# Designing an antibody Fv against Q0ATU2

The target is the protein with UniProt accession Q0ATU2, or possibly one domain of it: MLDKKARIRTSREYRNVFEKGKRLSGRFLIIYYVENALDNNRFGFITNKKIGMAVIRNRIKRQLRAIVREYQGQVKNKHDIVLVARAGIGKSSFEGMEKDYIAIMKKAGLFARNANKID

The starting Fv has a heavy chain (HC) and a light chain (LC), each numbered sequentially: VH: QVQLVQSGAEVKKPGASVKVSCKASGYTFTSWDINWVRQATGQGLEWMGWMNPDSGDTGYAQKFQGRVTMTRNTSISTAYMELSSLRSEDTAVYYCARDLGYDSGEFYFDYWGQGTTVTVSS VL: QSVLTQPPSVSAAPGQKVTISCSGSSSNIGSNYVSWYQQLPGTAPKLLIYDNNKRPSGIPDRFSGSKSGTSATLGITGLQTGDEADYYCGTWDSSLSAGYVFGGGTKLTVL

Backbone model:
């Protein structure tokens, strides 16, 4: 589970990332990211109704949180990062989402050293 | 069958710009990134950057920031690399290559264009 | 001064075996999978090995790859004169200037 201080919580915080941040698209995910003034990273997750019914959207959100938690120690600090699920994500596997996340985070330059999965 | 077919050789003077094209066929152009790699005569491969044809997103090697622009026209499945303020050191063969990183989380180039020779001479 | 270090050249007789090393750091080979490319004279590079040790369709099994720590190795057995080429390792580098990096290349001569 992500710590409370590692969450983007308010509409204003989300809007700041969308308006001021950079955007990169993968196959299943879009990330928006911006430097923050904190000592830590914060993560937000968006699944819209195009993804599917609430059960499906909640499953995807849980899977994305698990992926972010697994790699969060490798993310460069002081960033607000929003993951937006693309419409096709419902057809992906957990491994497919994970590979997509790794690829876009590497392309964004947001991983520090040792970007591989922590054992 | 996947193919990447590049535009023909270019001769340019220092200070000019060059725009190389790379036409893709045999796959869904917007599904994977195009990367650009160059090679000076008798030298190794040098990565220049990536471009996502779906979004138009790019990432450039630091060495080329401010001089390179990578674009595409999705209606004709064609990627472009433009390099400005050319110098003699930019004389090289320029390759486009397809990147499958989204499928694996790791980057490698499975198909390459034939190369475009750019000569910069006074 | 390539980020990844390869020997400039290697040679062996037809039928023999050769290995080509690629040495990097924790920010590249230590953190990312390695690919190998073959460049025959006058041609574009061709993918030979991906994900450290996997071969694309059409690459014979006498080409092999491995990775240990911050180093990778390309192995070629049953050398043929058609294997004379330049060989490049490549991987992602997650350092401050994140991007893809190649080795300096190794020229293989089949004597």
């Amino acid at each position: 589970m992500l710590d409370k201080k590692a969450r983007i919580r308010t509409s204003r915080e989300y809007r700041n990332v969308f308006e001021k941040g950079k955007r990169l698209s993968g196959r299943f995910l879009i990330i928006y990211y911006v430097e923050n003034a904190l000592d830590n990273n914060r993560f937000g997750f968006i699944t819209n109704k195009k993804i599917g019914m609430a059960v499906i959207r909640n499953r995807i959100k849980r899977q994305l949180r698990a992926i972010v938690r697994e790699y969060q120690g490798q993310v460069k600090n002081k960033h607000d990062i929003v993951l937006v699920a693309r419409a096709g994500i419902g057809k992906s596997s957990f491994e497919g989402m994970e590979k997509d996340y790794i690829a876009i985070m590497k392309k964004a330059g947001l991983f520090a050293r040792n970007a591989n999965k922590i054992d | 069958q996947v193919q990447l077919v590049q535009s023909g050789a270019e001769v340019k003077k220092p200070g000019a710009s060059v725009k190389v094209s790379c036409k893709a066929s045999g796959y869904t152009f917007t599904s994977w990134d195009i990367n650009w790699v160059r090679q000076a005569t008798g030298q190794g491969l040098e990565w220049m950057g990536w471009m996502n044809p779906d979004s138009g997103d790019t990432g450039y090697a630091q060495k080329f920031q401010g001089r390179v622009t990578m674009t595409r026209n999705t209606s004709i499945s064609t990627a472009y690399m433009e390099l400005s303020s050319l110098r003699s050191e930019d004389t090289a063969v320029y390759y486009c290559a397809r990147d499958l990183g989204y499928d694996s989380g790791e980057f490698y180039f499975d198909y390459w264009g034939q190369g475009t020779t750019v000569t910069v001479s006074s | 001064q390539s980020v990844l270090t390869q020997p400039p050249s290697v040679s062996a007789a037809p039928g023999q075996k050769v290995t080509i090393s690629c040495s990097g750091s924790s920010s590249n080979i230590g953190s990312n999978y390695v690919s190998w490319y073959q460049q025959l004279p006058g041609t574009a590079p061709k993918l030979l090995i991906y994900d450290n040790n996997k071969r694309p369709s059409g690459i014979p099994d006498r080409f092999s790859g491995s990775k240990s720590g911050t180093s990778a190795t390309l192995g070629i057995t049953g050398l043929q004169t058609g294997d004379e080429a330049d060989y490049y390792c490549g991987t992602w580098d997650s350092s401050l200037s994140a991007g893809y990096v190649f080795g300096g290349g190794t020229k293989l001569t089949v004597l």

Every structure and every change in binding described here is predicted by computation, not measured.

## Step 1: HC W32Y and E106T

With HC W32Y and E106T, predicted affinity increases slightly over the starting design. HC W32 lies against target R27, whereas the smaller tyrosine only grazes it, and the backbone of neighboring HC S31 gains a hydrogen bond to that arginine. Threonine at HC 106 gives up the salt bridge to target K106. The new hydrogen bond may help offset these losses, but the two mutations cannot be judged separately. Both enter the working design.

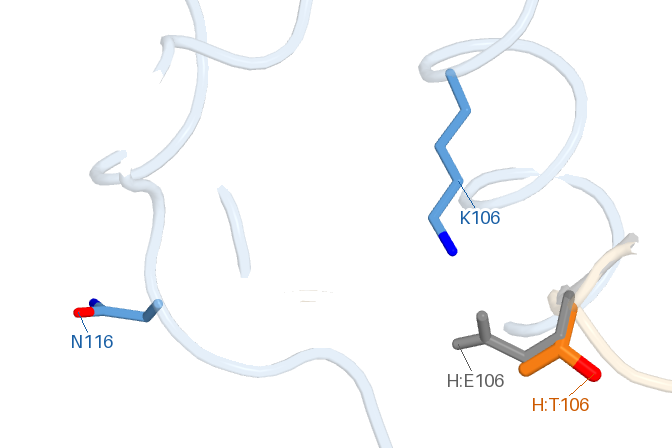
HC E106T is shown near target K106 and N116, with the old side chain in gray, the new one in orange and target residues in blue. These views use one predicted model apiece and draw its polar contacts as dashes; the text follows the consensus of the predictions, so the two can differ.

## Step 2: HC S55T and T106E

HC S55T and T106E leave predicted binding about the same. At HC 55, in CDR-H2, threonine brushes target R23 and S25 just as serine does. Glutamate at HC 106 restores the salt bridge to target K106, yet this brings no net benefit in this pairing. The working design stays as it is.

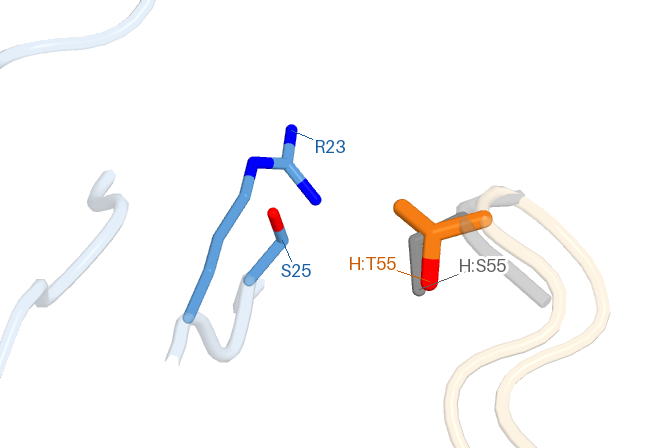
HC S55T is shown beside target R23 and S25.

## Step 3: HC D57H and T106E

Combining HC D57H with T106E makes predicted binding slightly weaker. HC D57 rests against target L24 and hydrogen bonds to the backbone of target S25. Histidine lies against target R23 and L24 but loses that bond. Since the salt bridge from HC E106 to target K106 returns, the likelier cost is the loss of a small, negatively charged acceptor beside this target strand. Neither mutation is kept.

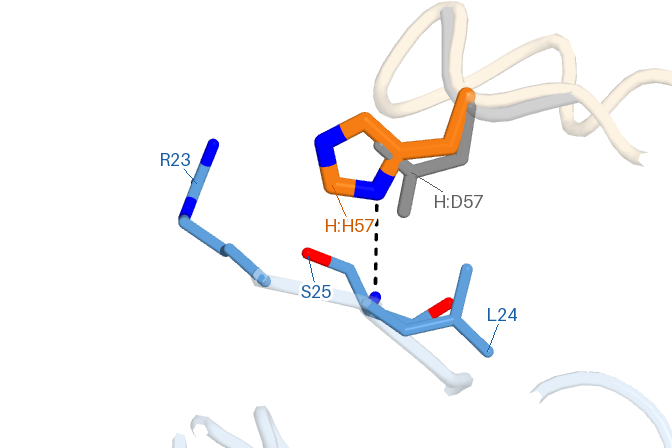
HC D57H is shown with target R23, L24 and S25.

## Step 4: HC T106E and Y108W

The variant carrying HC T106E and Y108W, both in CDR-H3, scores slightly above the working design. Where threonine hardly reaches target K106, the longer, charged glutamate forms a salt bridge. Neither aromatic residue at HC 108 makes lasting contact with the target. The bridge may help, although it returns without a net gain in steps 2 and 3, and an indirect effect of tryptophan is also possible. Both mutations are carried forward.

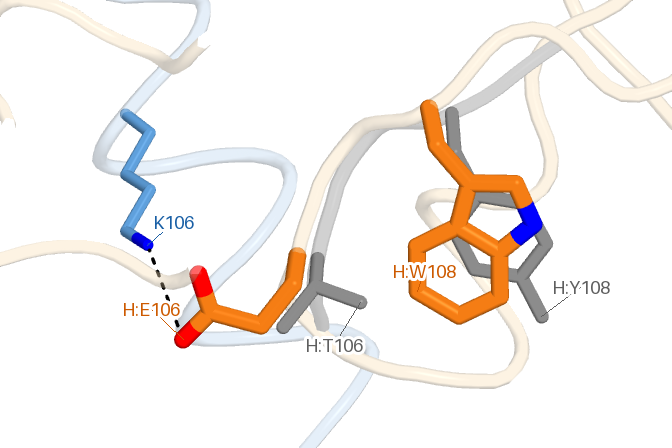
HC T106E and Y108W are shown with target K106.

## Step 5: HC S31N and W108Y

Predicted affinity is essentially unchanged by HC S31N and W108Y. HC 31, in CDR-H1, hydrogen bonds to target R27 through its backbone, which asparagine supplies just as serine does. HC 108 still has no persistent target contact, and the result suggests that tryptophan is not essential there. The working design retains HC S31 and W108.

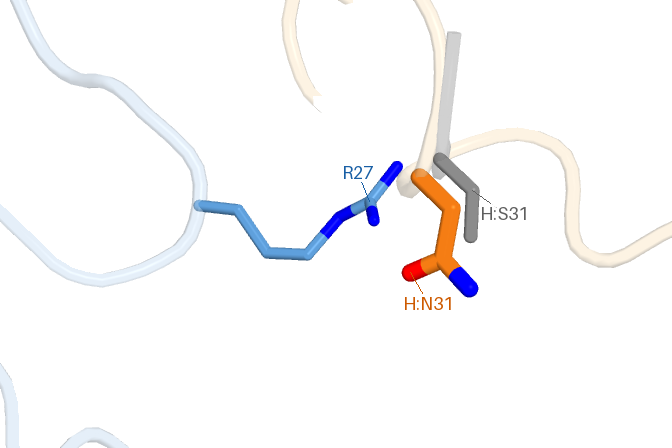
HC S31N is shown next to target R27.

## Step 6: HC D57S and W108Y

When HC D57S accompanies W108Y, predicted affinity decreases. Serine finds a hydrogen bond to the backbone of target R23, but loses the aspartate's contact with target L24 and its bond to the target S25 backbone. HC 108 remains out of steady contact, and its reversion appears tolerated in step 5. Together with step 3, this suggests that the strand is better matched by aspartate at HC 57. The variant is set aside.

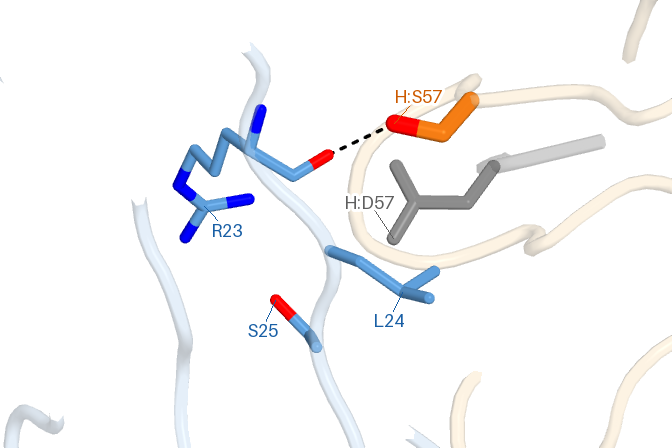
HC D57S is shown with target R23, L24 and S25.

## Step 7: HC F107E with LC S26Y, S94T and A98S

HC F107E together with LC S26Y, S94T and A98S is computed to be highly unfavorable. In the working design, HC F107 nestles against A103, K106 and K107 of a target helix. The LC residues make only glancing contacts: S26 with target N114, S94 with target K76, F111 and A112, and A98 with target K106 and G109.

The variant cannot be placed reliably on the target, so its contacts are unknown. Losing the phenyl ring is a plausible cause, because glutamate, although opposite in charge to lysine, is poorly suited to covering alanine and the hydrocarbon stems of lysines. The LC mutations may also contribute, and all four are discarded.

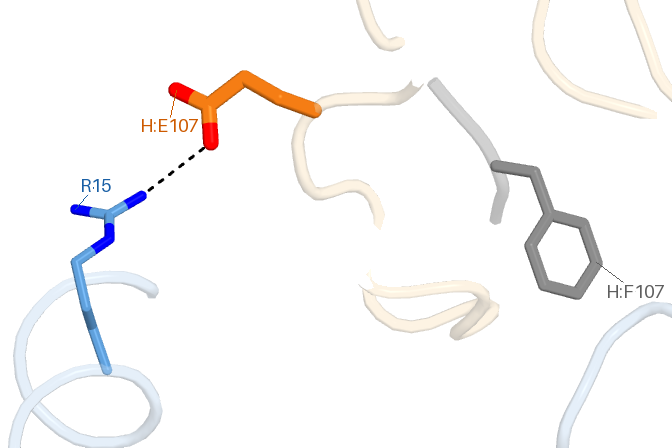
HC F107E is shown with target R15, with the old binder laid onto the new pose.

## Step 8: HC S55Y and W108Y

An Fv with HC S55Y and W108Y is expected to be a much weaker binder. Beforehand, HC S55 just touches target S25 and HC W108 has no stable target contact. Afterward, the modelled complex is too uncertain to interpret. Since threonine at HC 55 and tyrosine at HC 108 appear tolerated earlier, a bulky ring may simply not fit this part of CDR-H2. The working design is unchanged.

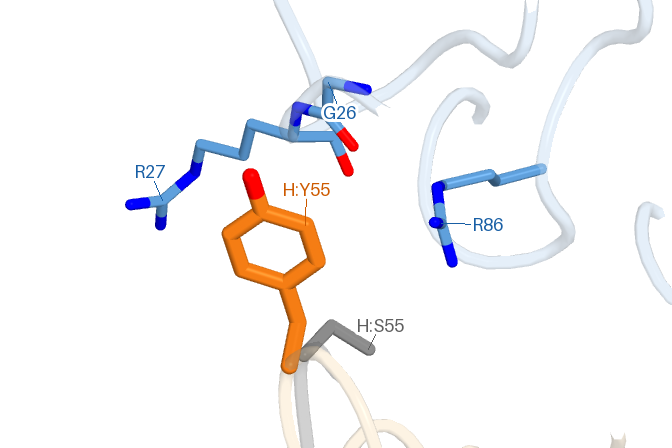
HC S55Y is shown with target G26, R27 and R86, with the old binder superimposed on the new pose.

## Step 9: HC L100V and W108Y with LC S27D, S31Y and Y33T

With HC L100V and W108Y plus LC S27D, S31Y and Y33T, predicted binding is stronger. In CDR-L1, LC S31 only skims target N114 and K117. The tyrosine replacing it hydrogen bonds to target Q74 and lies against target Q74, F111, A112 and R113. The backbone of LC G30 also gains a hydrogen bond to target R113, while LC 27 loses its faint contact with that residue.

HC 100, HC 108 and LC 33 have no lasting target contacts before or after. The new tyrosine's broad surface offers a possible explanation, but this step isolates no single mutation. All five join the working design.

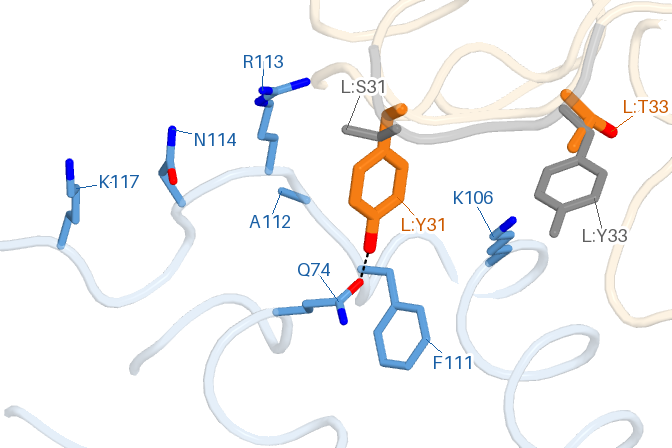
LC S31Y and Y33T are shown with target Q74, K106, F111, A112, R113, N114 and K117.

## Step 10: LC A98L

LC A98L is computed to be roughly neutral. In CDR-L3, alanine lightly touches target K106 and G109, whereas the larger leucine settles against G109. Elsewhere, LC D27 gains packing and a salt bridge with target R113, and LC S26 meets target K117. However, LC G30 loses its bond to target R113, and LC Y31 loses its packing with target Q74 and R113. These gains and losses may cancel, and the alanine stays.

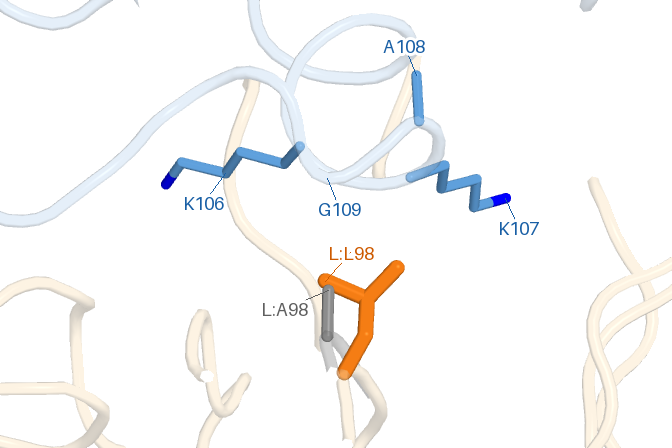
LC A98L is shown with target K106, K107, A108 and G109.

## Step 11: LC Y31N

LC Y31N scores about level with the working design. Asparagine exchanges the tyrosine's contacts for packing against target N114, while LC S26 and D27 come to rest on target N114 and R113, respectively. LC G30 loses its hydrogen bond, and HC D57 loses its salt bridge to target R23 and its packing with target L24.

The contacts do not readily explain so small an effect. This single mutation does show that tyrosine is not required to maintain the predicted gain of step 9. The working design keeps LC Y31.

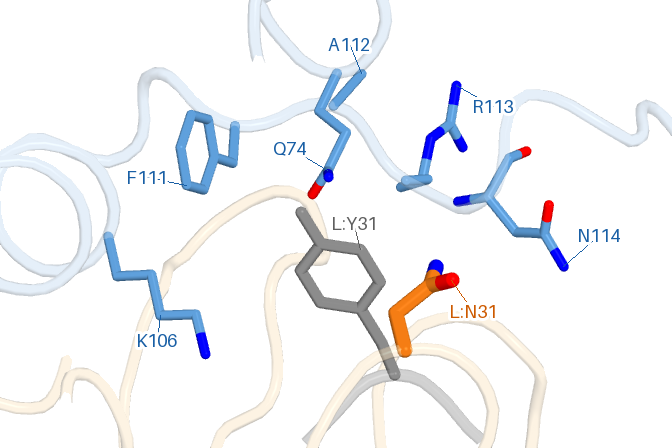
LC Y31N is shown with target Q74, K106, F111, A112, R113 and N114.

## Step 12: LC T33S

After LC T33S, predicted affinity holds about steady. Neither small hydroxyl side chain engages the target consistently. The bond from LC G30 to target R113 disappears again, which suggests that it contributes little. The mutation is not adopted.

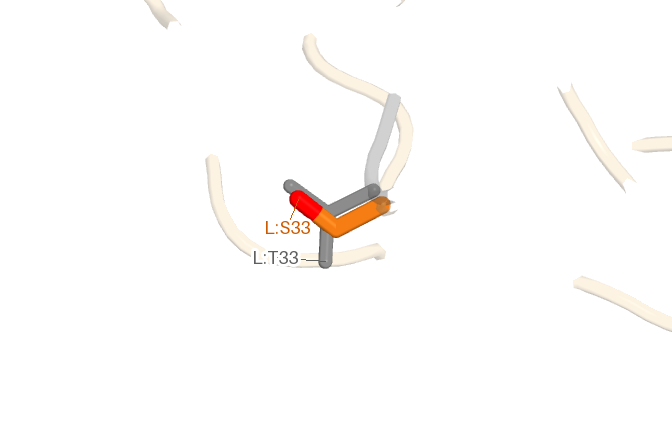
LC T33S is shown with no target residue close enough to be drawn.

## Step 13: HC S31G with LC D27S and Y31N

HC S31G combined with LC D27S and Y31N gives weaker predicted binding. Glycine preserves the backbone bond to target R27, and LC 27 has no steady contact in either form. LC N31 trades the tyrosine's contacts for packing with target R113 and N114 and backbone-mediated hydrogen bonds to target N114 and N116. The HC S104 backbone gains a bond to target K99, while LC G30 loses its bond to target R113.

These contacts do not account for the decline. One possibility is that removing both the negative charge and the aromatic ring from CDR-L1 costs more near this basic target loop than removing the ring alone. None of the mutations is kept.

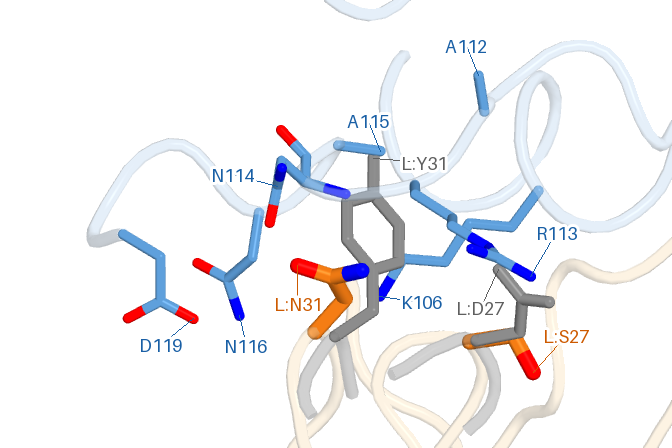
LC Y31N and D27S are shown with target K106, A112, R113, N114, A115, N116 and D119.

## Step 14: HC S31G and V100S with LC T33Y

HC S31G and V100S with LC T33Y make little difference to predicted affinity. Glycine again keeps the backbone bond to target R27, and HC 100 and LC 33 still lack persistent contacts. Target R113 loses its bond to LC G30 but gains a hydrogen bond from LC S26 and a salt bridge with LC D27. The HC D103 backbone also bonds to target K99. Glycine's apparent tolerance here hints that the decline in step 13 involves the LC mutations. The working design is retained.

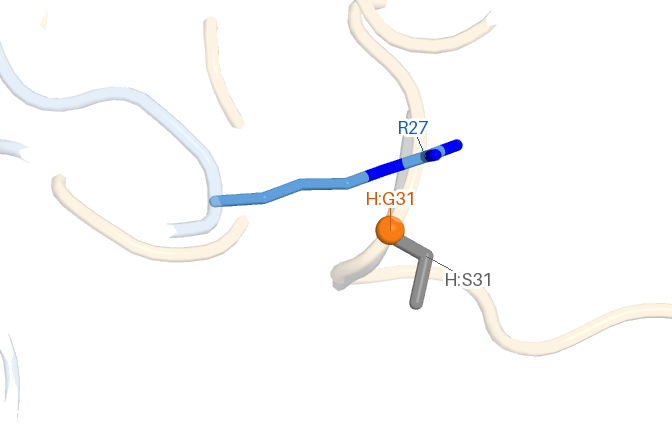
HC S31G is shown beside target R27.

## The final design and what the predictions favor

The best design comes from step 9 and differs from the start by HC W32Y and L100V and LC S27D, S31Y and Y33T. Its interface is modelled with confidence, and its predicted binding is much stronger than that of the starting Fv.

Its sequence is: VH: QVQLVQSGAEVKKPGASVKVSCKASGYTFTSYDINWVRQATGQGLEWMGWMNPDSGDTGYAQKFQGRVTMTRNTSISTAYMELSSLRSEDTAVYYCARDVGYDSGEFYFDYWGQGTTVTVSS VL: QSVLTQPPSVSAAPGQKVTISCSGSSDNIGYNTVSWYQQLPGTAPKLLIYDNNKRPSGIPDRFSGSKSGTSATLGITGLQTGDEADYYCGTWDSSLSAGYVFGGGTKLTVL

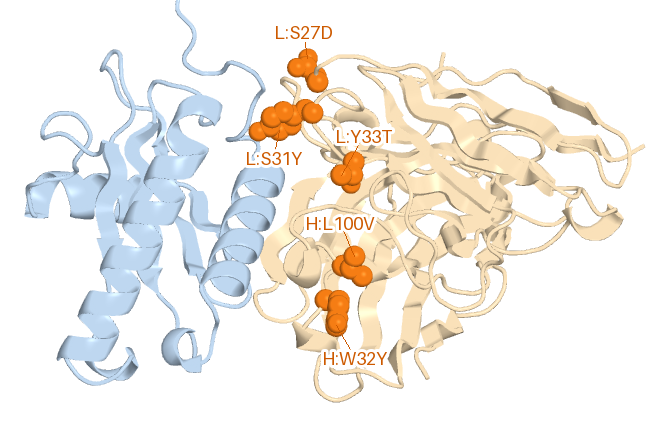
The final complex is shown with the target in pale blue, the binder in pale orange and side chains that differ from the start as orange spheres.

The predictions favor a binder that meets this basic surface with acidic and aromatic side chains. On the target helix, K107 pairs with HC D33 and D99, and K106 with HC E106 and LC N32, while HC W50, Y102 and F107 and LC W92 supply aromatic packing. Nearby, HC D103, D54 and D57 pair with target R27, R86 and R23, respectively, and HC N52 and D57 bond to the target S25 backbone. Most of these binder positions are never varied, so their importance is inferred from contacts alone.

Among the tested positions, the predictions favor aspartate at HC 57, a small side chain at HC 55 and, less certainly, phenylalanine at HC 107. HC 31, which bonds through its backbone, appears permissive, as do HC 100, HC 108 and LC 33. LC 31 accepts tyrosine or asparagine when LC D27 is present. The changes to avoid, each implicated only alongside other mutations, are histidine or serine at HC 57, a bulky ring at HC 55, glutamate at HC 107, and the joint loss of LC D27 and Y31.